Designing an antibody Fv against a halobacterial IS5 family transposase

The target is an IS5 family transposase from Halobacteria, or possibly one domain of it. Its site combines a helical surface, comprising Arg and several acidic side chains among others, with neighboring loops.

Target sequence: MASLRRLAWMCRNLAKQHVDDPDVPAAPDGADGYAQWTQIALILFRVELEKSLRETEDYLNEMPGVLAVFDLDEAPHYSSFCRWENEYRMRELRRLLRA

Starting Fv: VH: QVQLQESGPGLVAPSQSLSITCTVSGFSLTRYLVNWVRQPPGKGLEWLGMISRRGNTYYNSALKSRLSISKDNSKSQVFLKMNSLHTDDTARYYCARATFRGINYWGQGTTLTVSS VL: DIVLTQSPASLSASVGETVTITCRASGNIYLQLAWYQQKQGKSPQLLVYSASKLADGVPSRFSGSGSGTQYSLKINSLQPEDFGSYYCQHLNEYPLTFGGGTKLEIK

This is the structural model for those sequences.
Amino acid sequence: MASLRRLAWMCRNLAKQHVDDPDVPAAPDGADGYAQWTQIALILFRVELEKSLRETEDYLNEMPGVLAVFDLDEAPHYSSFCRWENEYRMRELRRLLRA
Amino acid sequence: QVQLQESGPGLVAPSQSLSITCTVSGFSLTRYLVNWVRQPPGKGLEWLGMISRRGNTYYNSALKSRLSISKDNSKSQVFLKMNSLHTDDTARYYCARATFRGINYWGQGTTLTVSS
Amino acid sequence: DIVLTQSPASLSASVGETVTITCRASGNIYLQLAWYQQKQGKSPQLLVYSASKLADGVPSRFSGSGSGTQYSLKINSLQPEDFGSYYCQHLNEYPLTFGGGTKLEIK
Repeated sequence: MASLRRLAWMCRNLAKQHVDDPDVPAAPDGADGYAQWTQIALILFRVELEKSLRETEDYLNEMPGVLAVFDLDEAPHYSSFCRWENEYRMRELRRLLRA
Repeated sequence: QVQLQESGPGLVAPSQSLSITCTVSGFSLTRYLVNWVRQPPGKGLEWLGMISRRGNTYYNSALKSRLSISKDNSKSQVFLKMNSLHTDDTARYYCARATFRGINYWGQGTTLTVSS
Repeated sequence: DIVLTQSPASLSASVGETVTITCRASGNIYLQLAWYQQKQGKSPQLLVYSASKLADGVPSRFSGSGSGTQYSLKINSLQPEDFGSYYCQHLNEYPLTFGGGTKLEIK
């Protein structure tokens, strides 16, 4: 829990530093979409955890305190992770974790 | 305008079951969490459980064997069911909309009295 | 389960006074604490979230603070409408338990 929370904060901060609009709410207008910083933060979180898309969804849903670090109250469906990881330049995102 | 309204039986005998319906308006159950909270007369708030946007449920540890929360998104209704009622289940029951910040919209609550 | 212990259980104060209510958690809740106000005969209302952030429309005379297991709600310059009951709730892990409450009465 404590180490996962620390990781979540790191991922949030890295994502917000990476985007042009870091102050956009995590899930504007409810559940239909996620801000770019939120998508990136969750991708970084999954990559660093080294867990499957389904495992990451399940872990986040059992930990509301960690979800709250991303300004969320429910994890995205694992298919959202799949879509996002196909849309982003993953080499660039992984570099953020090494800095 | 966000509204939640609880509707329940009012008076129930011990060992019977409770069913309370929460009807919501001004928001979609696919976009927000709903919590159930009760308050015995003259006492504090007790969290009963919640249902997530996608239908995942979480329950008060002491009561989970007797509780069931479900919803019908198309009817804008959330349901609380509690079995094997005791007199100390007498309380005002609230449904309430929540986010990761906490519970920010509450129904008026409905009173349940469990008495012979 | 995390247990929240509020103190005092009741408090009498006069209009214009400053009061502080405390909430102690049985384990670290990492600032995931909300405060609620309940006026007599009414539903509760959110005052503070994330330990220190005011909900929309809440007057600045309310403030929350704390970390780890120790949290406080401070009400500066009490007004007549501030009398009622106050509850803390943690949102760190399930179940999302409430504290036992603090009743604030007019002296």

Residues are numbered sequentially along each chain, not by an antibody convention. The target's helices contribute Arg5 and residues from Glu57 to Ala68, while its loops contribute Asp29 to Ala31 and Asp71 to His77. All structures and binding effects described here are computed, not measured. Each round modifies the template, meaning the best design so far.

1. Should heavy-chain Arg53 to Pro be adopted, the target is predicted to be held far more weakly. In CDR-H2, the arginine forms salt bridges with target Asp73 and Glu74, and its backbone hydrogen-bonds to Glu74. The variant cannot be placed reliably on the target. Proline lacks both the charge and the backbone NH, and may also distort the loop.

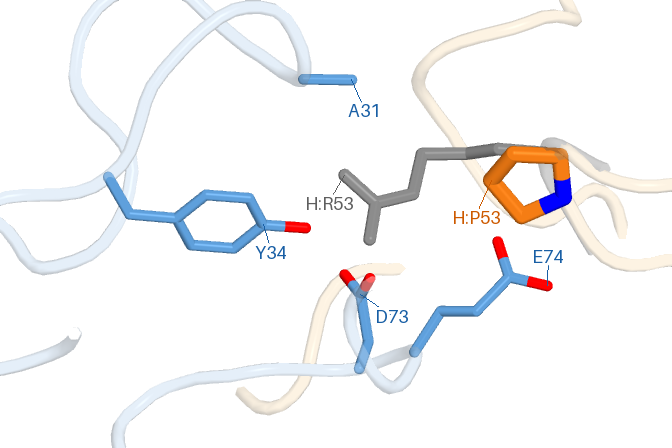
Heavy-chain Arg53 to Pro, overlaid on the template's pose near target Asp73 and Glu74, with the old side chain gray, the new one orange and target residues blue. Here and below, any dashes link polar atoms that lie close in one sampled model; only those that persist from model to model count as bonds in the text.

2. Heavy-chain Arg53 to Lys is evaluated next, and the result is a tighter predicted binder than the template. Lysine keeps the salt bridge to target Asp73 and the backbone hydrogen bond to Glu74, but gives up the Glu74 salt bridge. Elsewhere, heavy-chain Tyr32 gains a hydrogen bond to target Asp29. The smaller cationic group may fit better, although the contacts do not settle this. Lys53 enters the template.

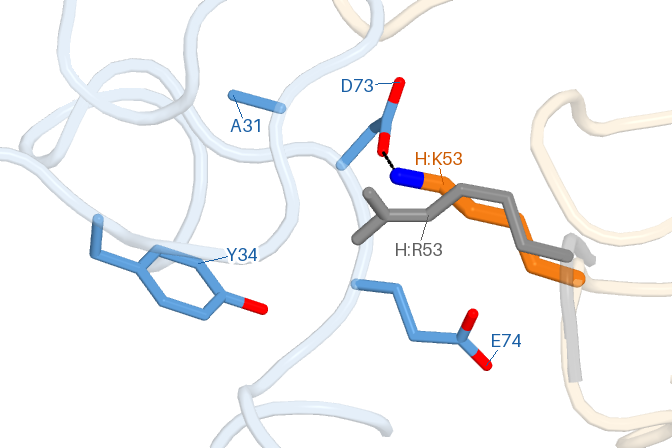
Heavy-chain Arg53 to Lys beside target Asp73 and Glu74.

3. The variant combining heavy-chain Leu33 to Asn and Phe100 to Ala, set against the template, is predicted to be a much weaker binder. Leu33 in CDR-H1 rests against target Asp73, while Phe100 in CDR-H3 covers Ala68, Asp71, Leu72 and Asp73. No dependable model of the complex emerges. Loss of nonpolar surface is a plausible cause, but the two substitutions cannot be separated.

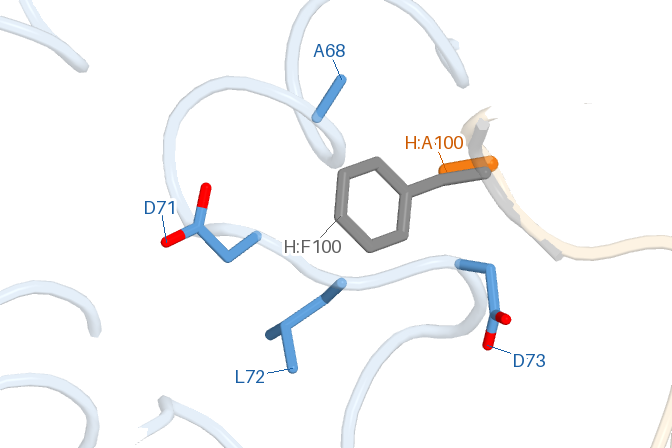
Heavy-chain Phe100 to Ala, overlaid on the template's pose near target Ala68, Asp71, Leu72 and Asp73.

4. For the binder carrying heavy-chain Asn56 to Arg, computed association is favored over the template. This CDR-H2 asparagine only grazes target Asn61 and Glu74. Arginine lies against Asn61 and reaches Glu57 and Asp58 to form salt bridges, which probably outweigh the loss of the hydrogen bond from heavy-chain Tyr32. Arg56 is carried forward.

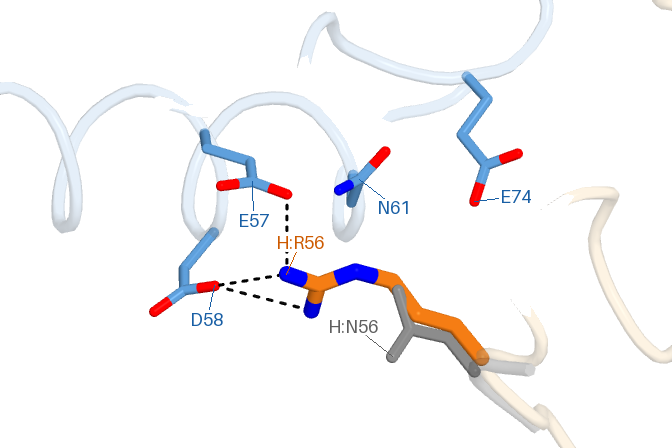
Heavy-chain Asn56 to Arg among target Glu57, Asp58 and Asn61.

5. With heavy-chain Arg56 changed to Leu, predicted engagement of the target wanes. Leucine preserves the contact with target Asn61 but cannot pair with Glu57 or Asp58. Although light-chain Asn92 gains a hydrogen bond to target Arg5, nonpolar contact seems a poor replacement for charge here.

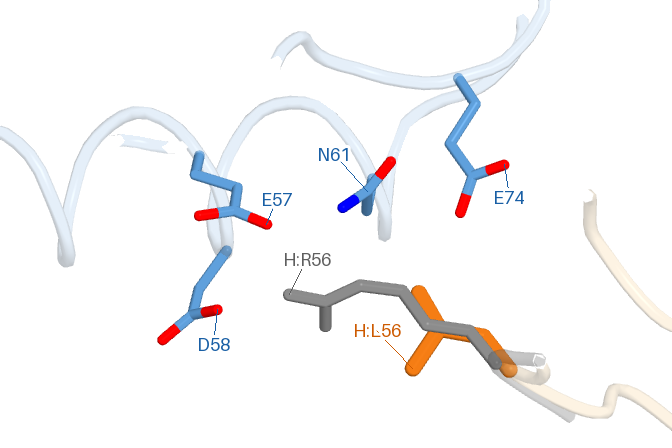
Heavy-chain Arg56 to Leu near target Glu57, Asp58 and Asn61.

6. With heavy-chain Phe100 to Tyr and light-chain Glu93 to Arg in place, the modelled target is engaged about as well as by the template. Tyrosine reproduces the phenylalanine's packing and its backbone hydrogen bond to target Asp73. Position 93, in CDR-L3, only brushes target Pro64 with either charge. New contacts between light-chain Gln32 and target Gly65 bring no evident benefit, and neither substitution is kept.

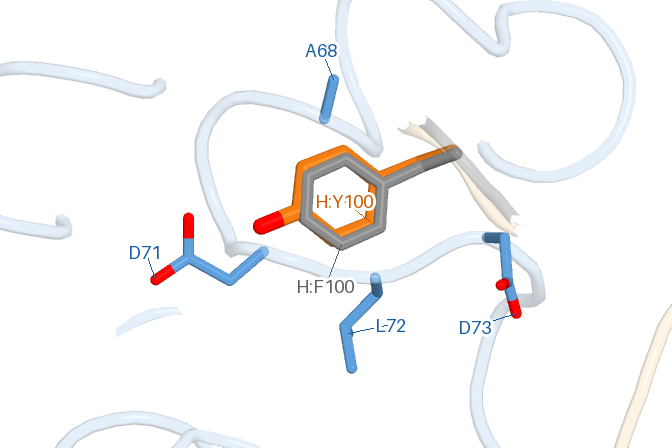
Heavy-chain Phe100 to Tyr against target Ala68, Asp71, Leu72 and Asp73.

7. Should heavy-chain Arg56 to Gln be adopted, the target is expected to be held more weakly. Glutamine loses the salt bridges to target Glu57 and Asp58 and scarcely reaches Asn61. New CDR-H1 contacts with target Asp29 and Asp32 do not compensate. Asparagine, leucine and glutamine all trail arginine, which suggests that this position needs positive charge with reach.

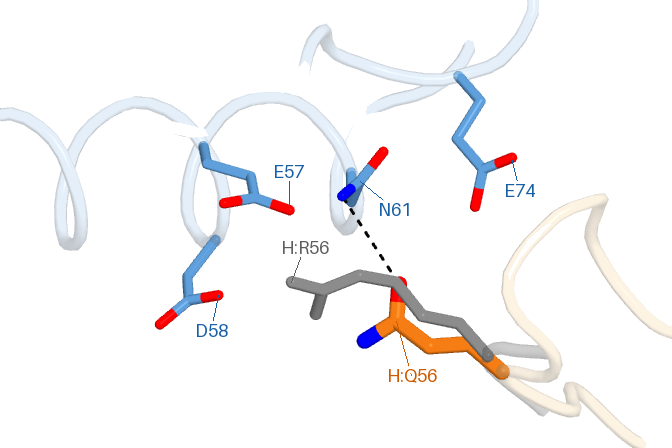
Heavy-chain Arg56 to Gln near target Glu57, Asp58 and Asn61.

8. The substitution under evaluation is light-chain Glu93 to Tyr, and the predicted binder is about as tight as the template. Where glutamate skims target Pro64, the ring settles against Met1 and Met63. This added packing seems to count for little, and Glu93 stays.

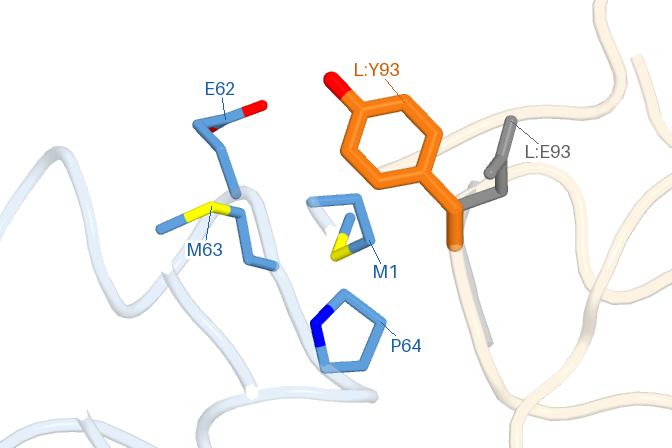
Light-chain Glu93 to Tyr near target Met1, Met63 and Pro64.

9. The variant with heavy-chain Phe100 to Met and light-chain Gln32 to Asp is a weaker predicted binder than the template. Methionine still contacts target Asp71 and Leu72, but loses Ala68 and Asp73, including the backbone hydrogen bond. In CDR-L1, aspartate turns a marginal contact with target Arg5 into a salt bridge. Removing the ring may cost more than this bridge returns, though neither change is tested alone.

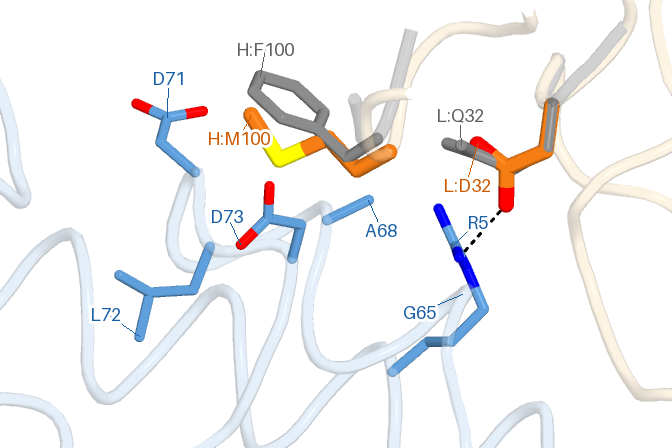
Heavy-chain Phe100 to Met and light-chain Gln32 to Asp, with target Arg5, Ala68, Asp71, Leu72 and Asp73.

10. For the binder carrying heavy-chain Arg54 to Ser, predicted association is on par with the template. The CDR-H2 arginine pairs with target Glu57 and contacts Glu74, Ala75 and His77. Serine hydrogen-bonds only to Glu74, through side chain and backbone, and heavy-chain Phe100 loses its backbone bond to target Asp73. The contacts do not explain why these losses are tolerated. Arg54 remains.

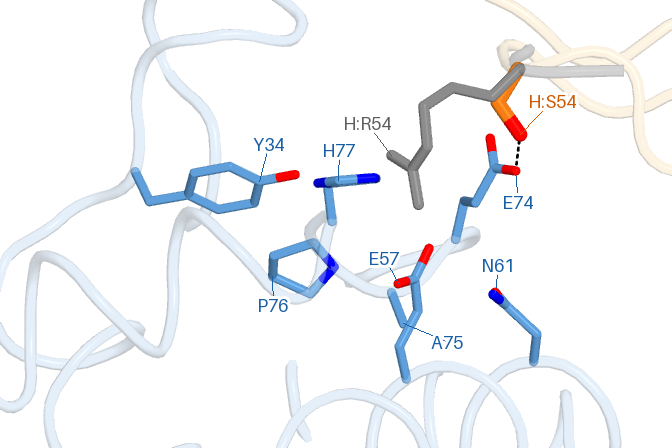
Heavy-chain Arg54 to Ser near target Glu57, Glu74, Ala75 and His77.

11. Computed engagement by the light-chain Tyr94 to Leu variant falls sharply. In CDR-L3, leucine retains tyrosine's contact with target Pro64 and adds Glu62. However, heavy-chain Tyr58 and Phe100 lose their hydrogen bonds to target Asn61 and Asp73, respectively. The aromatic ring may therefore help seat the whole Fv.

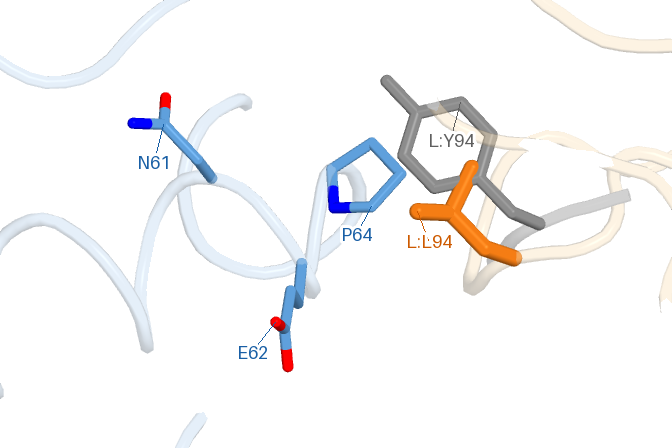
Light-chain Tyr94 to Leu beside target Glu62 and Pro64.

12. With heavy-chain Tyr58 to Lys in place, the target is predicted to be engaged about as well as by the template. This CDR-H2 position trades a hydrogen bond to the backbone of target Asn61 for a salt bridge with Glu62. The exchange appears even, and Tyr58 is retained.

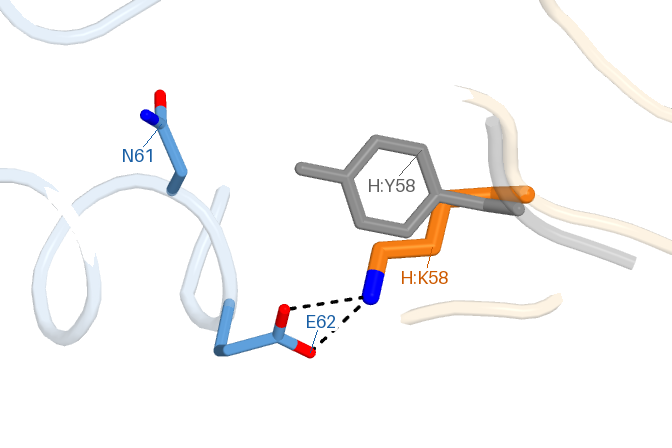
Heavy-chain Tyr58 to Lys beside target Asn61 and Glu62.

13. Should heavy-chain Lys53 to Arg and light-chain Tyr30 to Asp be adopted, the modelled hold on the target weakens. Arg53 recovers its salt bridge to target Glu74, and Asp30 in CDR-L1 adds charge pairing to the existing contact with target Arg5. Heavy-chain Tyr58 gains a hydrogen bond to target Glu62, but heavy-chain Arg56 loses its bridge to Glu57. The decline agrees with round 2's preference for lysine, leaving the effect of Asp30 unresolved.

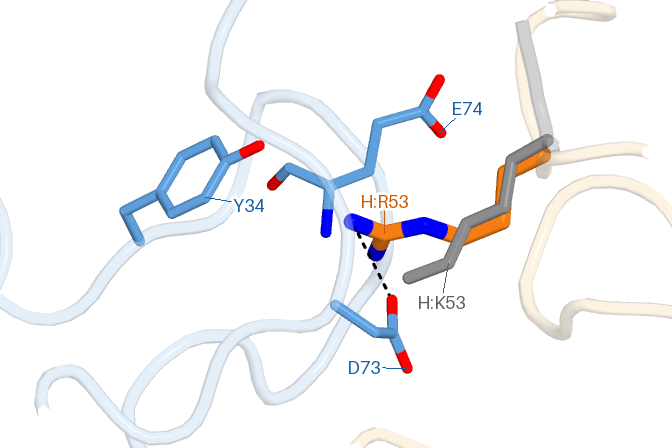
Heavy-chain Lys53 to Arg beside target Asp73 and Glu74.

14. Heavy-chain Phe100 to Tyr is evaluated with light-chain Asn92 to Asp, and the result is a tighter predicted binder than the template. Tyrosine again preserves the ring's contacts. In CDR-L3, Asp92 keeps the backbone hydrogen bond to target Gly65 and adds a salt bridge with Arg5, while heavy-chain Tyr58 gains a hydrogen bond to target Glu62. The new bridge is a plausible contributor, but no variant isolates it. Both substitutions join the template.

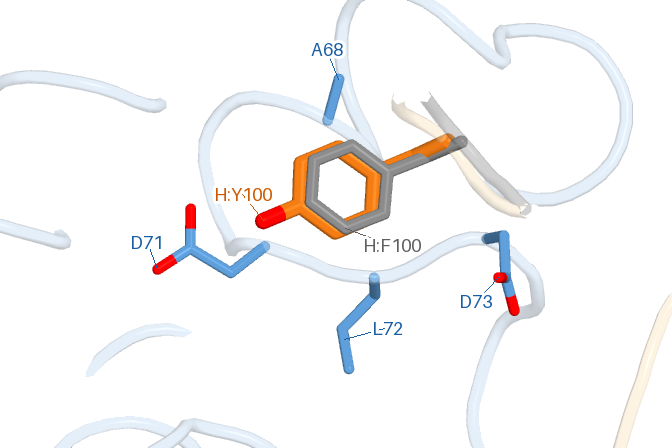
Heavy-chain Phe100 to Tyr alongside target Ala68, Asp71, Leu72 and Asp73.

15. The variant with heavy-chain Ser52 to Phe and Tyr100 to Trp, set against the template, is a far weaker predicted binder. Ser52 in CDR-H2 hydrogen-bonds to target Glu74, and Tyr100 lies across Ala68 and the adjoining loop. The variant finds no credible binding position. Phenylalanine removes a hydroxyl, and either enlarged side chain could crowd the interface.

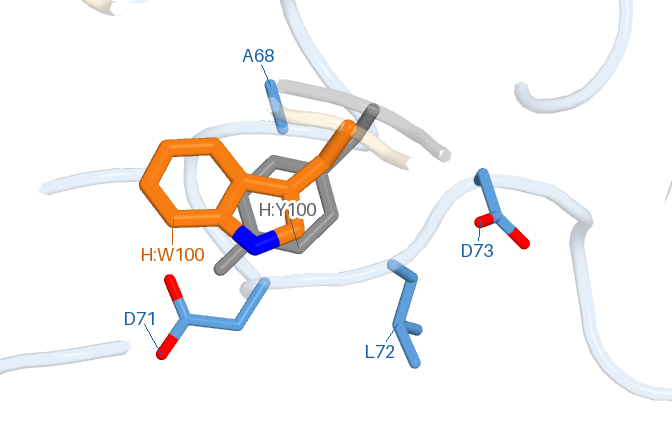
Heavy-chain Tyr100 to Trp, overlaid on the template's pose near target Ala68, Asp71, Leu72 and Asp73.

The best design is that of round 14, carrying heavy-chain Lys53, Arg56 and Tyr100 with light-chain Asp92. It is predicted to bind far better than the starting Fv, with moderate confidence in its modelled interface.

Final Fv: VH: QVQLQESGPGLVAPSQSLSITCTVSGFSLTRYLVNWVRQPPGKGLEWLGMISKRGRTYYNSALKSRLSISKDNSKSQVFLKMNSLHTDDTARYYCARATYRGINYWGQGTTLTVSS VL: DIVLTQSPASLSASVGETVTITCRASGNIYLQLAWYQQKQGKSPQLLVYSASKLADGVPSRFSGSGSGTQYSLKINSLQPEDFGSYYCQHLDEYPLTFGGGTKLEIK

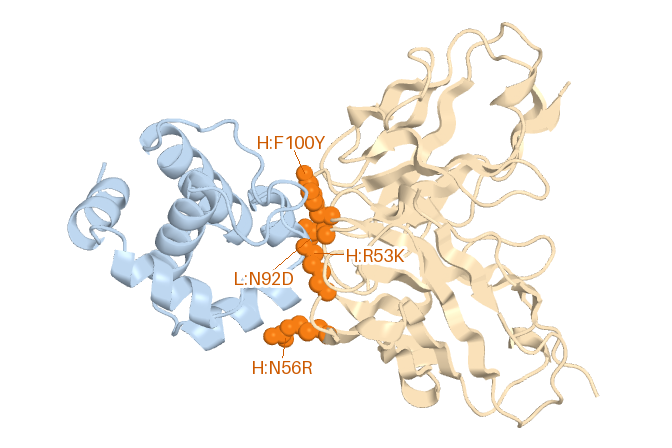
The final complex, with the target pale blue, the binder pale orange and side chains that differ from the start as orange spheres.

For this target, the predictions favor positive charge placed precisely on CDR-H2: lysine at heavy-chain 53 facing target Asp73, and arginine at heavy-chain 56, which in the final model pairs with target Asp58. They also favor phenylalanine or tyrosine at heavy-chain 100 and tyrosine at light-chain 94, against target Pro64. Aspartate at light-chain 92, facing target Arg5, is favored in combination with heavy-chain Tyr100. Heavy-chain 54 and 58 and light-chain 93 tolerate the alternatives tried, and an added salt bridge does not guarantee a gain.

The predictions argue against proline at heavy-chain 53, neutral residues at heavy-chain 56 and leucine at light-chain 94. On the weaker evidence of paired substitutions, they also favor keeping heavy-chain Leu33 and Ser52, and avoiding alanine, methionine or tryptophan at heavy-chain 100.